# A minibinder for a DUF427 domain-containing protein

The target is a DUF427 domain-containing protein from Actinomycetes.

Target sequence: MTGTKPGGSAPMPTTVTATYAGTVLARAERTVFLEGNHYFPRETVDEDALEKSWLRTLCYWKGIARYYHVQAGGHRITNAAWAYPLPSPLAGRIRNMVAFDTGTGILVQEQPGRPGSP

Starting binder: GKFSEEFVERVRELAERYEDVEVLDEPFEGEPSLTFVFEDEDGNRYYYLLAYPKGDTLYLYFSREKVKR

Backbone model:
Amino acid sequence: MTGTKPGGSAPMPTTVTATYAGTVLARAERTVFLEGNHYFPRETVDEDALEKSWLRTLCYWKGIARYYHVQAGGHRITNAAWAYPLPSPLAGRIRNMVAFDTGTGILVQEQPGRPGSP
Amino acid sequence: GKFSEEFVERVRELAERYEDVEVLDEPFEGEPSLTFVFEDEDGNRYYYLLAYPKGDTLYLYFSREKVKR
């Protein structure tokens, strides 16, 4: 459990969840937030929800992204997740983590800790 | 063409830093381009063509050609 930030900032680090239409795709107590995306540790992601895609991109500073279609609640959402299996050193902290495209209707939410902390 | 030789050279230098892809310096339809080769765990090779930039990201188009090892 991490402490409260000085200066009266937000409470303790939170649980982050990714959902689509009520189906949980990932839930983690720690993510890496980079360029507006939460990157979830691979072990916190529902692997049955990820279908490999043929799409590849090369980011100038992160490396080669591999994409996944997301299967959730009877829906297939094309290319709605991605990962960098072998990122550049500058992006090493997102290695093999999974991000979700919130523009597709996937909701990524932070759930703050309890008031007054244990 | 679609890409300048200078741009293609910069992309090639960038891509060669990654060990999970092989880069072939090949023209496409007579224009400067690159081909990216990915290999799966069974040894199958998949070819991607340099397609277009968007921001800091380059989109690669999968070619359906498959080369036996």

All structures and binding outcomes here are computed, not measured in an assay.

## Strand 4 of the binder

Mutant 1 carries T57V and V67E. Following these edits, the complex is predicted to be more stable. Binder Thr57, on strand 4, rests against target Thr57. Valine replaces its hydroxyl with a methyl and also reaches target Cys59, a plausible partner for a nonpolar group. Binder loop position 67 makes no lasting target contact before or after. Elsewhere, binder Tyr48 gains a hydrogen bond to target Arg56, and binder Tyr59 and Tyr61 settle against target Leu55. Both edits enter the running best.

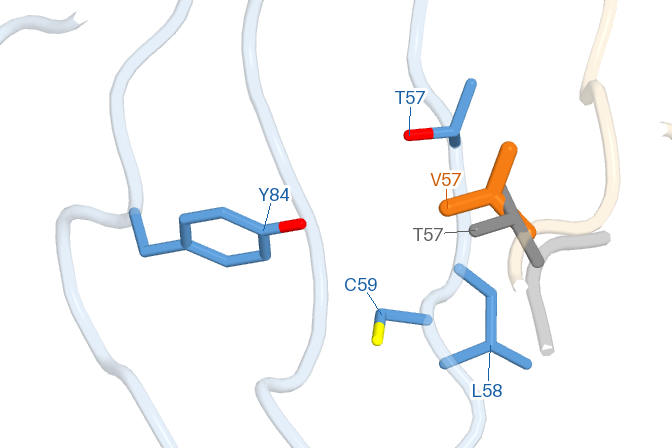
T57V beside target Thr57 and Cys59, with the old side chain gray, the new one orange and target residues blue. Each close-up shows one of several predicted models, with close polar atoms joined by dashes; some don't hold up in repeat predictions, and the text doesn't count them.

Mutant 2 combines V57L and L58I. For this pair, the model expects binding to rise. Binder Leu57 keeps the contacts with target Thr57 and Cys59. Binder Ile58 retains the backbone hydrogen bond and packing with target Leu58 and now also touches target Tyr60. Isoleucine branches close to the backbone, a shape that generally suits strands and may fit this surface better. Both edits are carried forward.

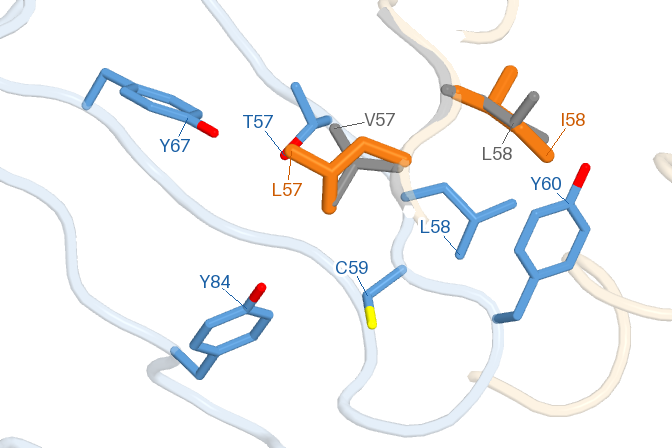
V57L and L58I beside target Thr57, Leu58, Cys59 and Tyr60.

## The binder's loops and sheet

Mutant 3 carries Y18H and L60M. Against the target, it is predicted to perform far worse than the running best. Binder Tyr18 lies in a loop against target Leu58, Gly63 and Ser88, while binder Leu60, on strand 4, meets target Arg56 through packing and a backbone hydrogen bond. The mutant cannot be placed reliably, so its contacts are unknown. A smaller, more polar histidine may cover the tyrosine's patch poorly.

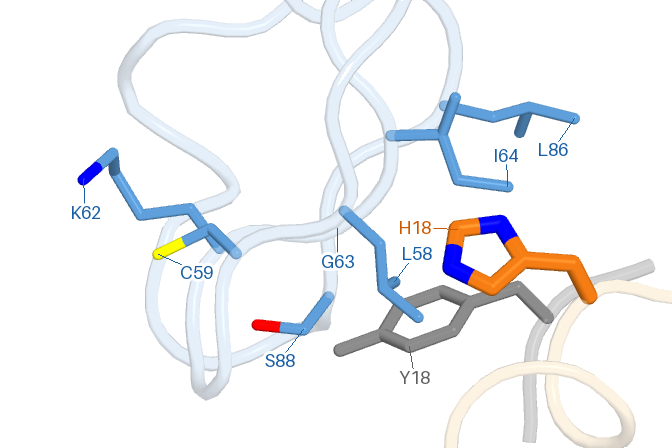
Y18H overlaid on the earlier pose, near target Leu58, Gly63 and Ser88.

Mutant 4 pairs F28E with I58L. When these edits enter the running best, modelled binding declines sharply, so neither is kept. Binder loop position 28 has no persistent target contact in either form. Leucine at binder position 58 loses the packing on target Tyr60, and binder Asp56 loses its backbone hydrogen bond to that residue. These losses seem to outweigh a new contact between binder Tyr18 and target Ile64, although F28E could also act through the fold.

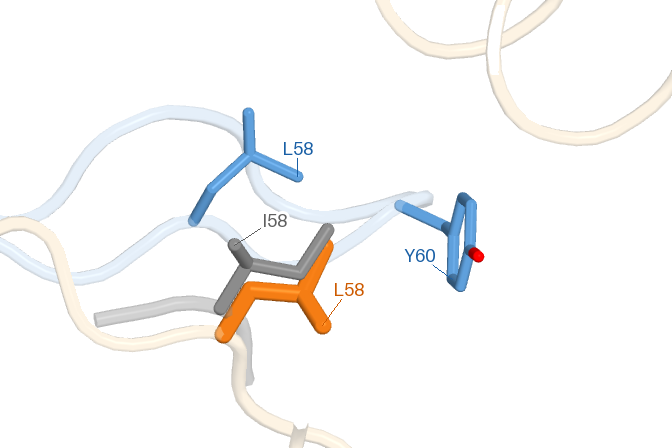
I58L beside target Leu58 and Tyr60.

Mutant 5 carries Y18I and D20V. If these edits are made, binding is likely to be much poorer. They replace the binder's Tyr18 ring and its loop residue Asp20, which touches target Leu86, with branched aliphatic groups. No dependable complex emerges, suggesting that hydrophobicity alone does not satisfy this patch.

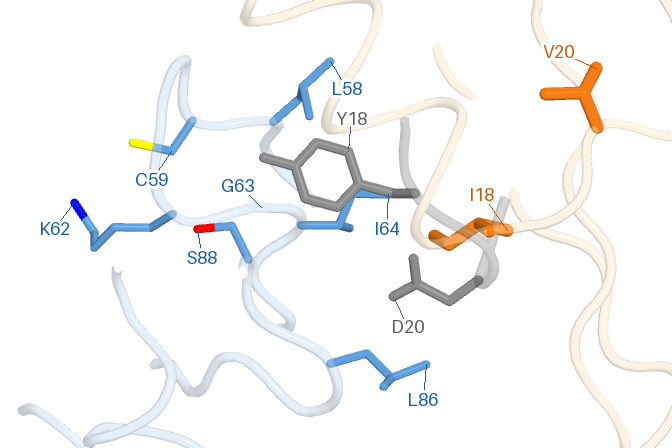
Y18I and D20V on the earlier pose, near target Leu58, Gly63, Leu86 and Ser88.

Mutant 6 combines Y18H and Y48W. Following these edits, the predicted complex is far less stable. Binder Tyr48, on strand 3, lies against target Trp54 and Arg56, hydrogen bonding to Arg56 and the Trp54 backbone. Tryptophan is bulkier and lacks the hydroxyl, which may disrupt those bonds. However, the mutant's placement is uncertain, and Y18H could account for the loss.

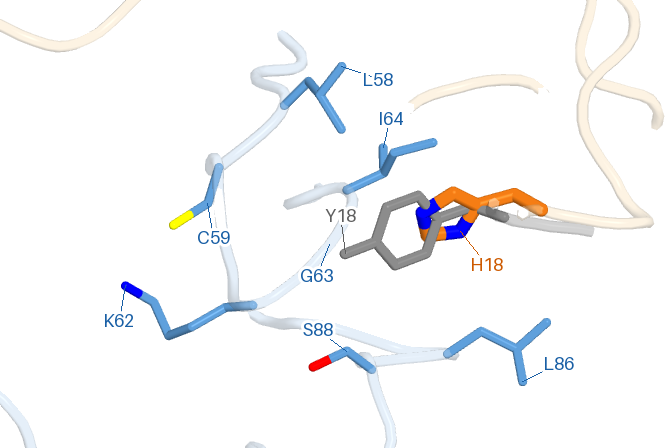
Y18H on the earlier pose, beside target Leu58, Gly63 and Ser88.

Mutant 7 carries Y18V and Y46W. For these edits, the model expects binding to fall steeply. Valine is probably too short to span the patch under binder Tyr18. Binder Tyr46, on strand 3, leans on target Trp54, where a larger ring might crowd. With no reliable structure, neither explanation can be confirmed.

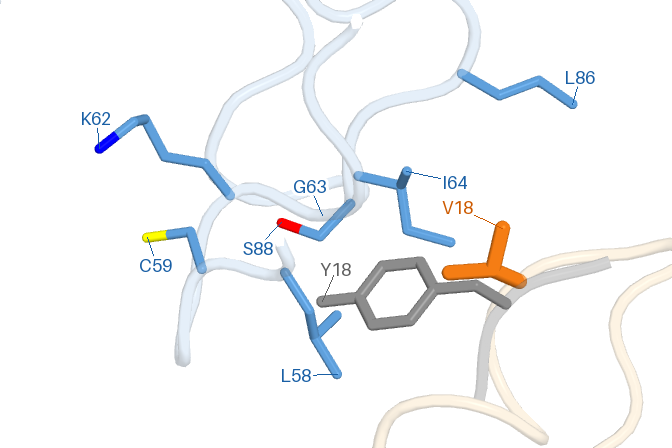
Y18V on the earlier pose, near target Leu58, Gly63 and Ser88.

Mutant 8 pairs Y18F with P53S. Its computed performance against the target is far worse than that of the running best. Phenylalanine removes only the hydroxyl of binder Tyr18, and binder Pro53, on strand 3, merely grazes target Tyr60, yet no clear binding mode remains. The contacts do not explain so large a loss. The hydroxyl may matter, or proline may hold the neighbouring loop in shape.

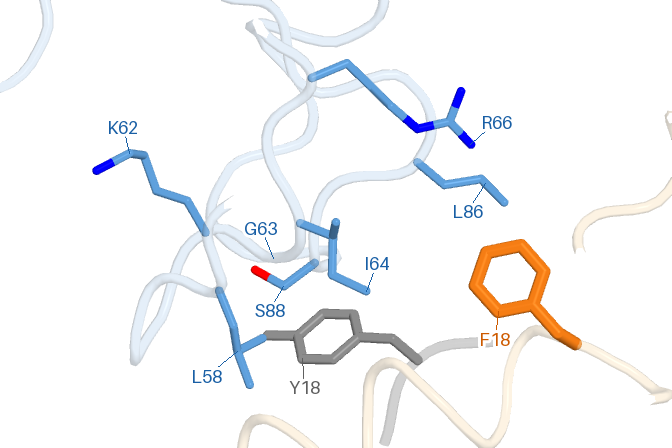
Y18F on the earlier pose, near target Leu58, Gly63 and Ser88.

Mutant 9 carries G55F and Y59Q. When they are introduced, predicted binding declines greatly. Binder Gly55 sits in a loop skimming target Tyr60, and binder Tyr59, on strand 4, covers target Leu55 and Thr57. The new arrangement is unresolved, but phenylalanine may strain a turn suited to glycine, while glutamine gives up a broad aromatic face.

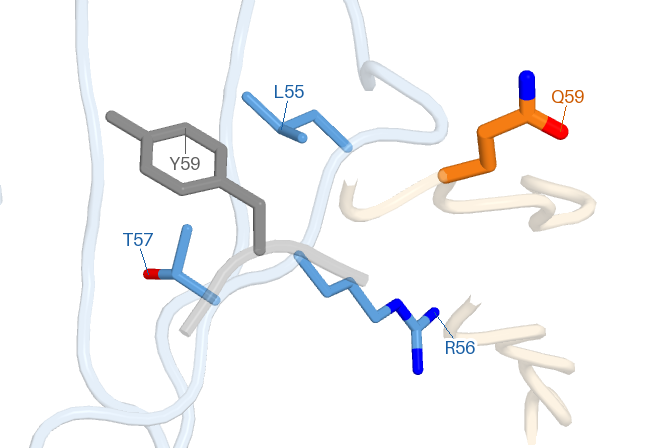
Y59Q on the earlier pose, near target Leu55, Arg56 and Thr57.

Mutant 10 combines Y18S and I58M. If both are made, binding is likely to be far poorer. Serine removes the binder ring that meets target Leu58, Gly63 and Ser88, and flexible methionine replaces the branched side chain beside target Tyr60. Either could loosen the fit, and the model finds no convincing placement.

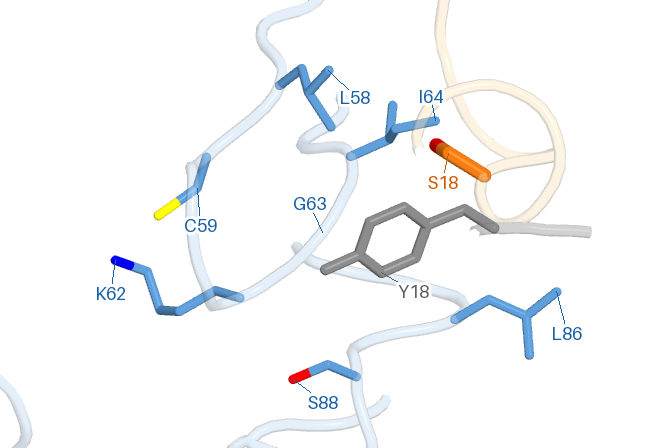
Y18S on the earlier pose, near target Leu58, Gly63 and Ser88.

## Helix 1 and the binder's strands

Mutant 11 adds L14I and L57T to the running best, still mutant 2. Following these edits, the complex is predicted to be about equally stable. On binder helix 1, Ile14 touches target Leu58 and Tyr60 just as Leu14 does. Binder Thr57 keeps its contact with target Thr57 but loses target Cys59, so that contact appears dispensable here. Neither edit is retained.

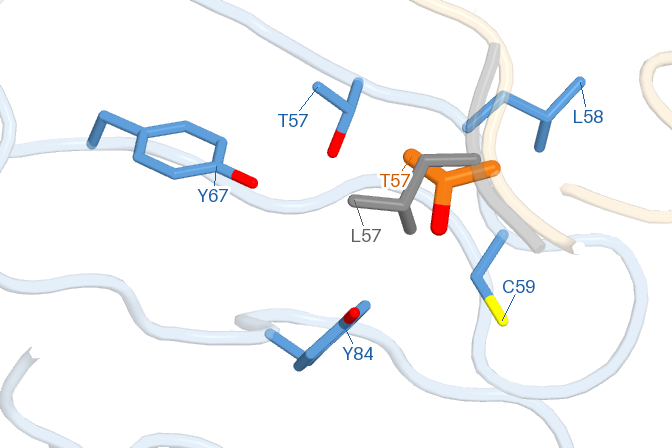
L57T beside target Thr57 and Cys59.

Mutant 12 pairs L57T with I58L. For this pair, the model expects binding to fall markedly. The backbone hydrogen bond to target Leu58 survives, but binder position 57 loses target Cys59 and position 58 loses target Tyr60. Since L57T is tolerated in mutant 11, and I58L also accompanies a large loss in mutant 4, I58L is the likelier cause.

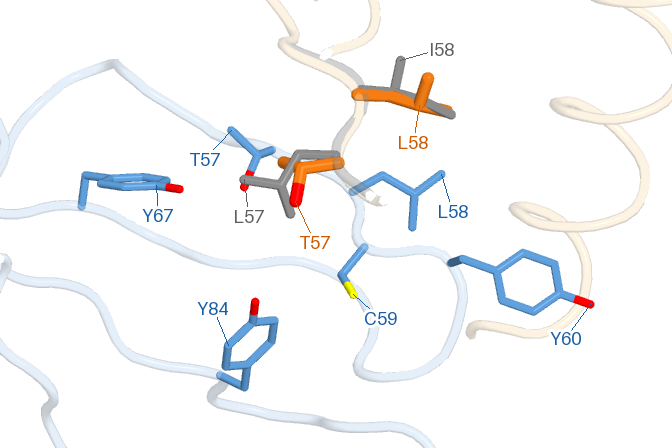
L57T and I58L beside target Thr57, Leu58, Cys59 and Tyr60.

Mutant 13 carries V21W and Y48L. Against the target, it is expected to perform far worse than the running best. Binder Val21 sits in a loop against target Ile64, where tryptophan may be too large. Leucine at binder position 48 offers neither a ring nor a hydroxyl to target Trp54 and Arg56. The mutant has no trustworthy pose to distinguish these effects.

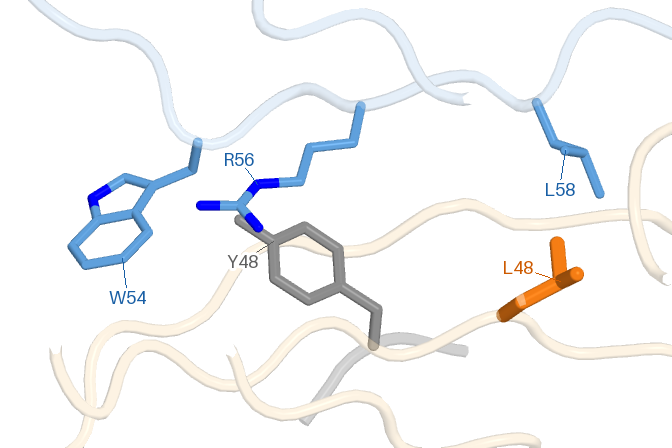
Y48L on the earlier pose, near target Trp54 and Arg56.

Mutant 14 combines L14M and F38T. When these are introduced, modelled binding declines steeply. Binder Phe38, on strand 2, lies against target Arg56 and Ile64, whereas the small threonine only brushes Arg56. The binder shifts: its Met14 keeps target Leu58 but trades target Tyr60 for Gly63 and Ile64. Binder Tyr18 leaves its usual patch, rests on target Ile64 and hydrogen bonds to the backbones of target Ile64 and Leu86. The new bonds apparently cannot repay the lost packing.

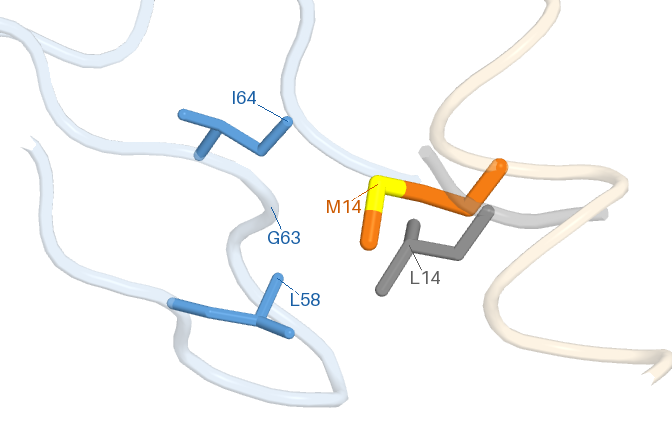
L14M near target Leu58, Gly63 and Ile64, with the old binder overlaid on the new pose.

Mutant 15 carries F38Y and L57T. If these edits are made, binding is likely to be much poorer. No reliable contacts can be assigned. Given the tolerance of L57T in mutant 11, suspicion falls on binder Tyr38, whose added hydroxyl may lack room or a partner near target Arg56 and Ile64.

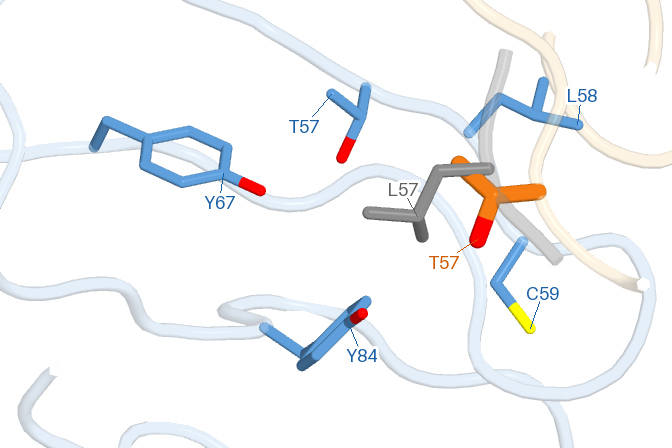
L57T near target Thr57, Leu58 and Cys59.

Mutant 16 pairs L14M with Y48D. Following these edits, the computed complex is far less stable. Its geometry is uncertain. Aspartate might seem a good partner for target Arg56, but it is probably too short to replace binder Tyr48 against Arg56 and Trp54. Binder Met14 may also fit target Leu58 and Tyr60 less well than a branched residue.

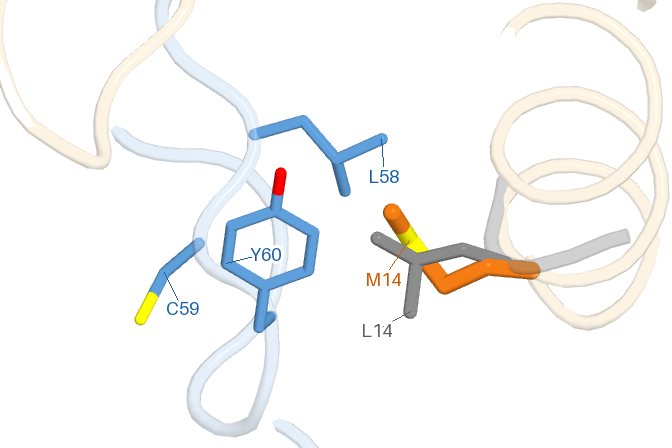
L14M on the earlier pose, near target Leu58, Cys59 and Tyr60.

## The whole interface

The best design overall is mutant 2, which differs from the start by T57L, L58I and V67E. It is predicted to bind far better than the starting binder, and its interface is modelled with confidence.

Final binder: GKFSEEFVERVRELAERYEDVEVLDEPFEGEPSLTFVFEDEDGNRYYYLLAYPKGDLIYLYFSREKEKR

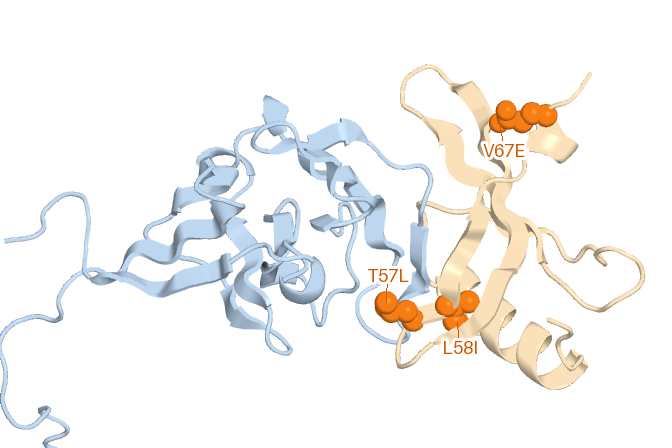
The final complex, with the target pale blue, the binder pale orange and side chains that differ from the start as orange spheres.

The predictions favor a binder that pairs with the target backbone, joining binder Asp56, Ile58 and Leu60 to target Tyr60, Leu58 and Arg56, respectively. The clearest side-chain preference is for isoleucine over leucine at binder position 58, where it reaches target Tyr60. Binder positions 14 and 57 allow some latitude: leucine at both performs about as well as Ile14 with Thr57.

Around this strand, the predictions favor keeping the binder's aromatic residues: Tyr18 against target Leu58, Gly63 and Ser88; Phe38 against target Arg56 and Ile64; and Tyr48 bonded to target Trp54 and Arg56. Binder Tyr46 and Phe62 add packing on target Trp54, as binder Tyr59 and Tyr61 do on target Leu55. The changes to avoid are I58L and the tested replacements of binder Tyr18, Phe38 and Tyr48. All accompany large predicted losses, although each comes with a second edit, so its own share remains an inference.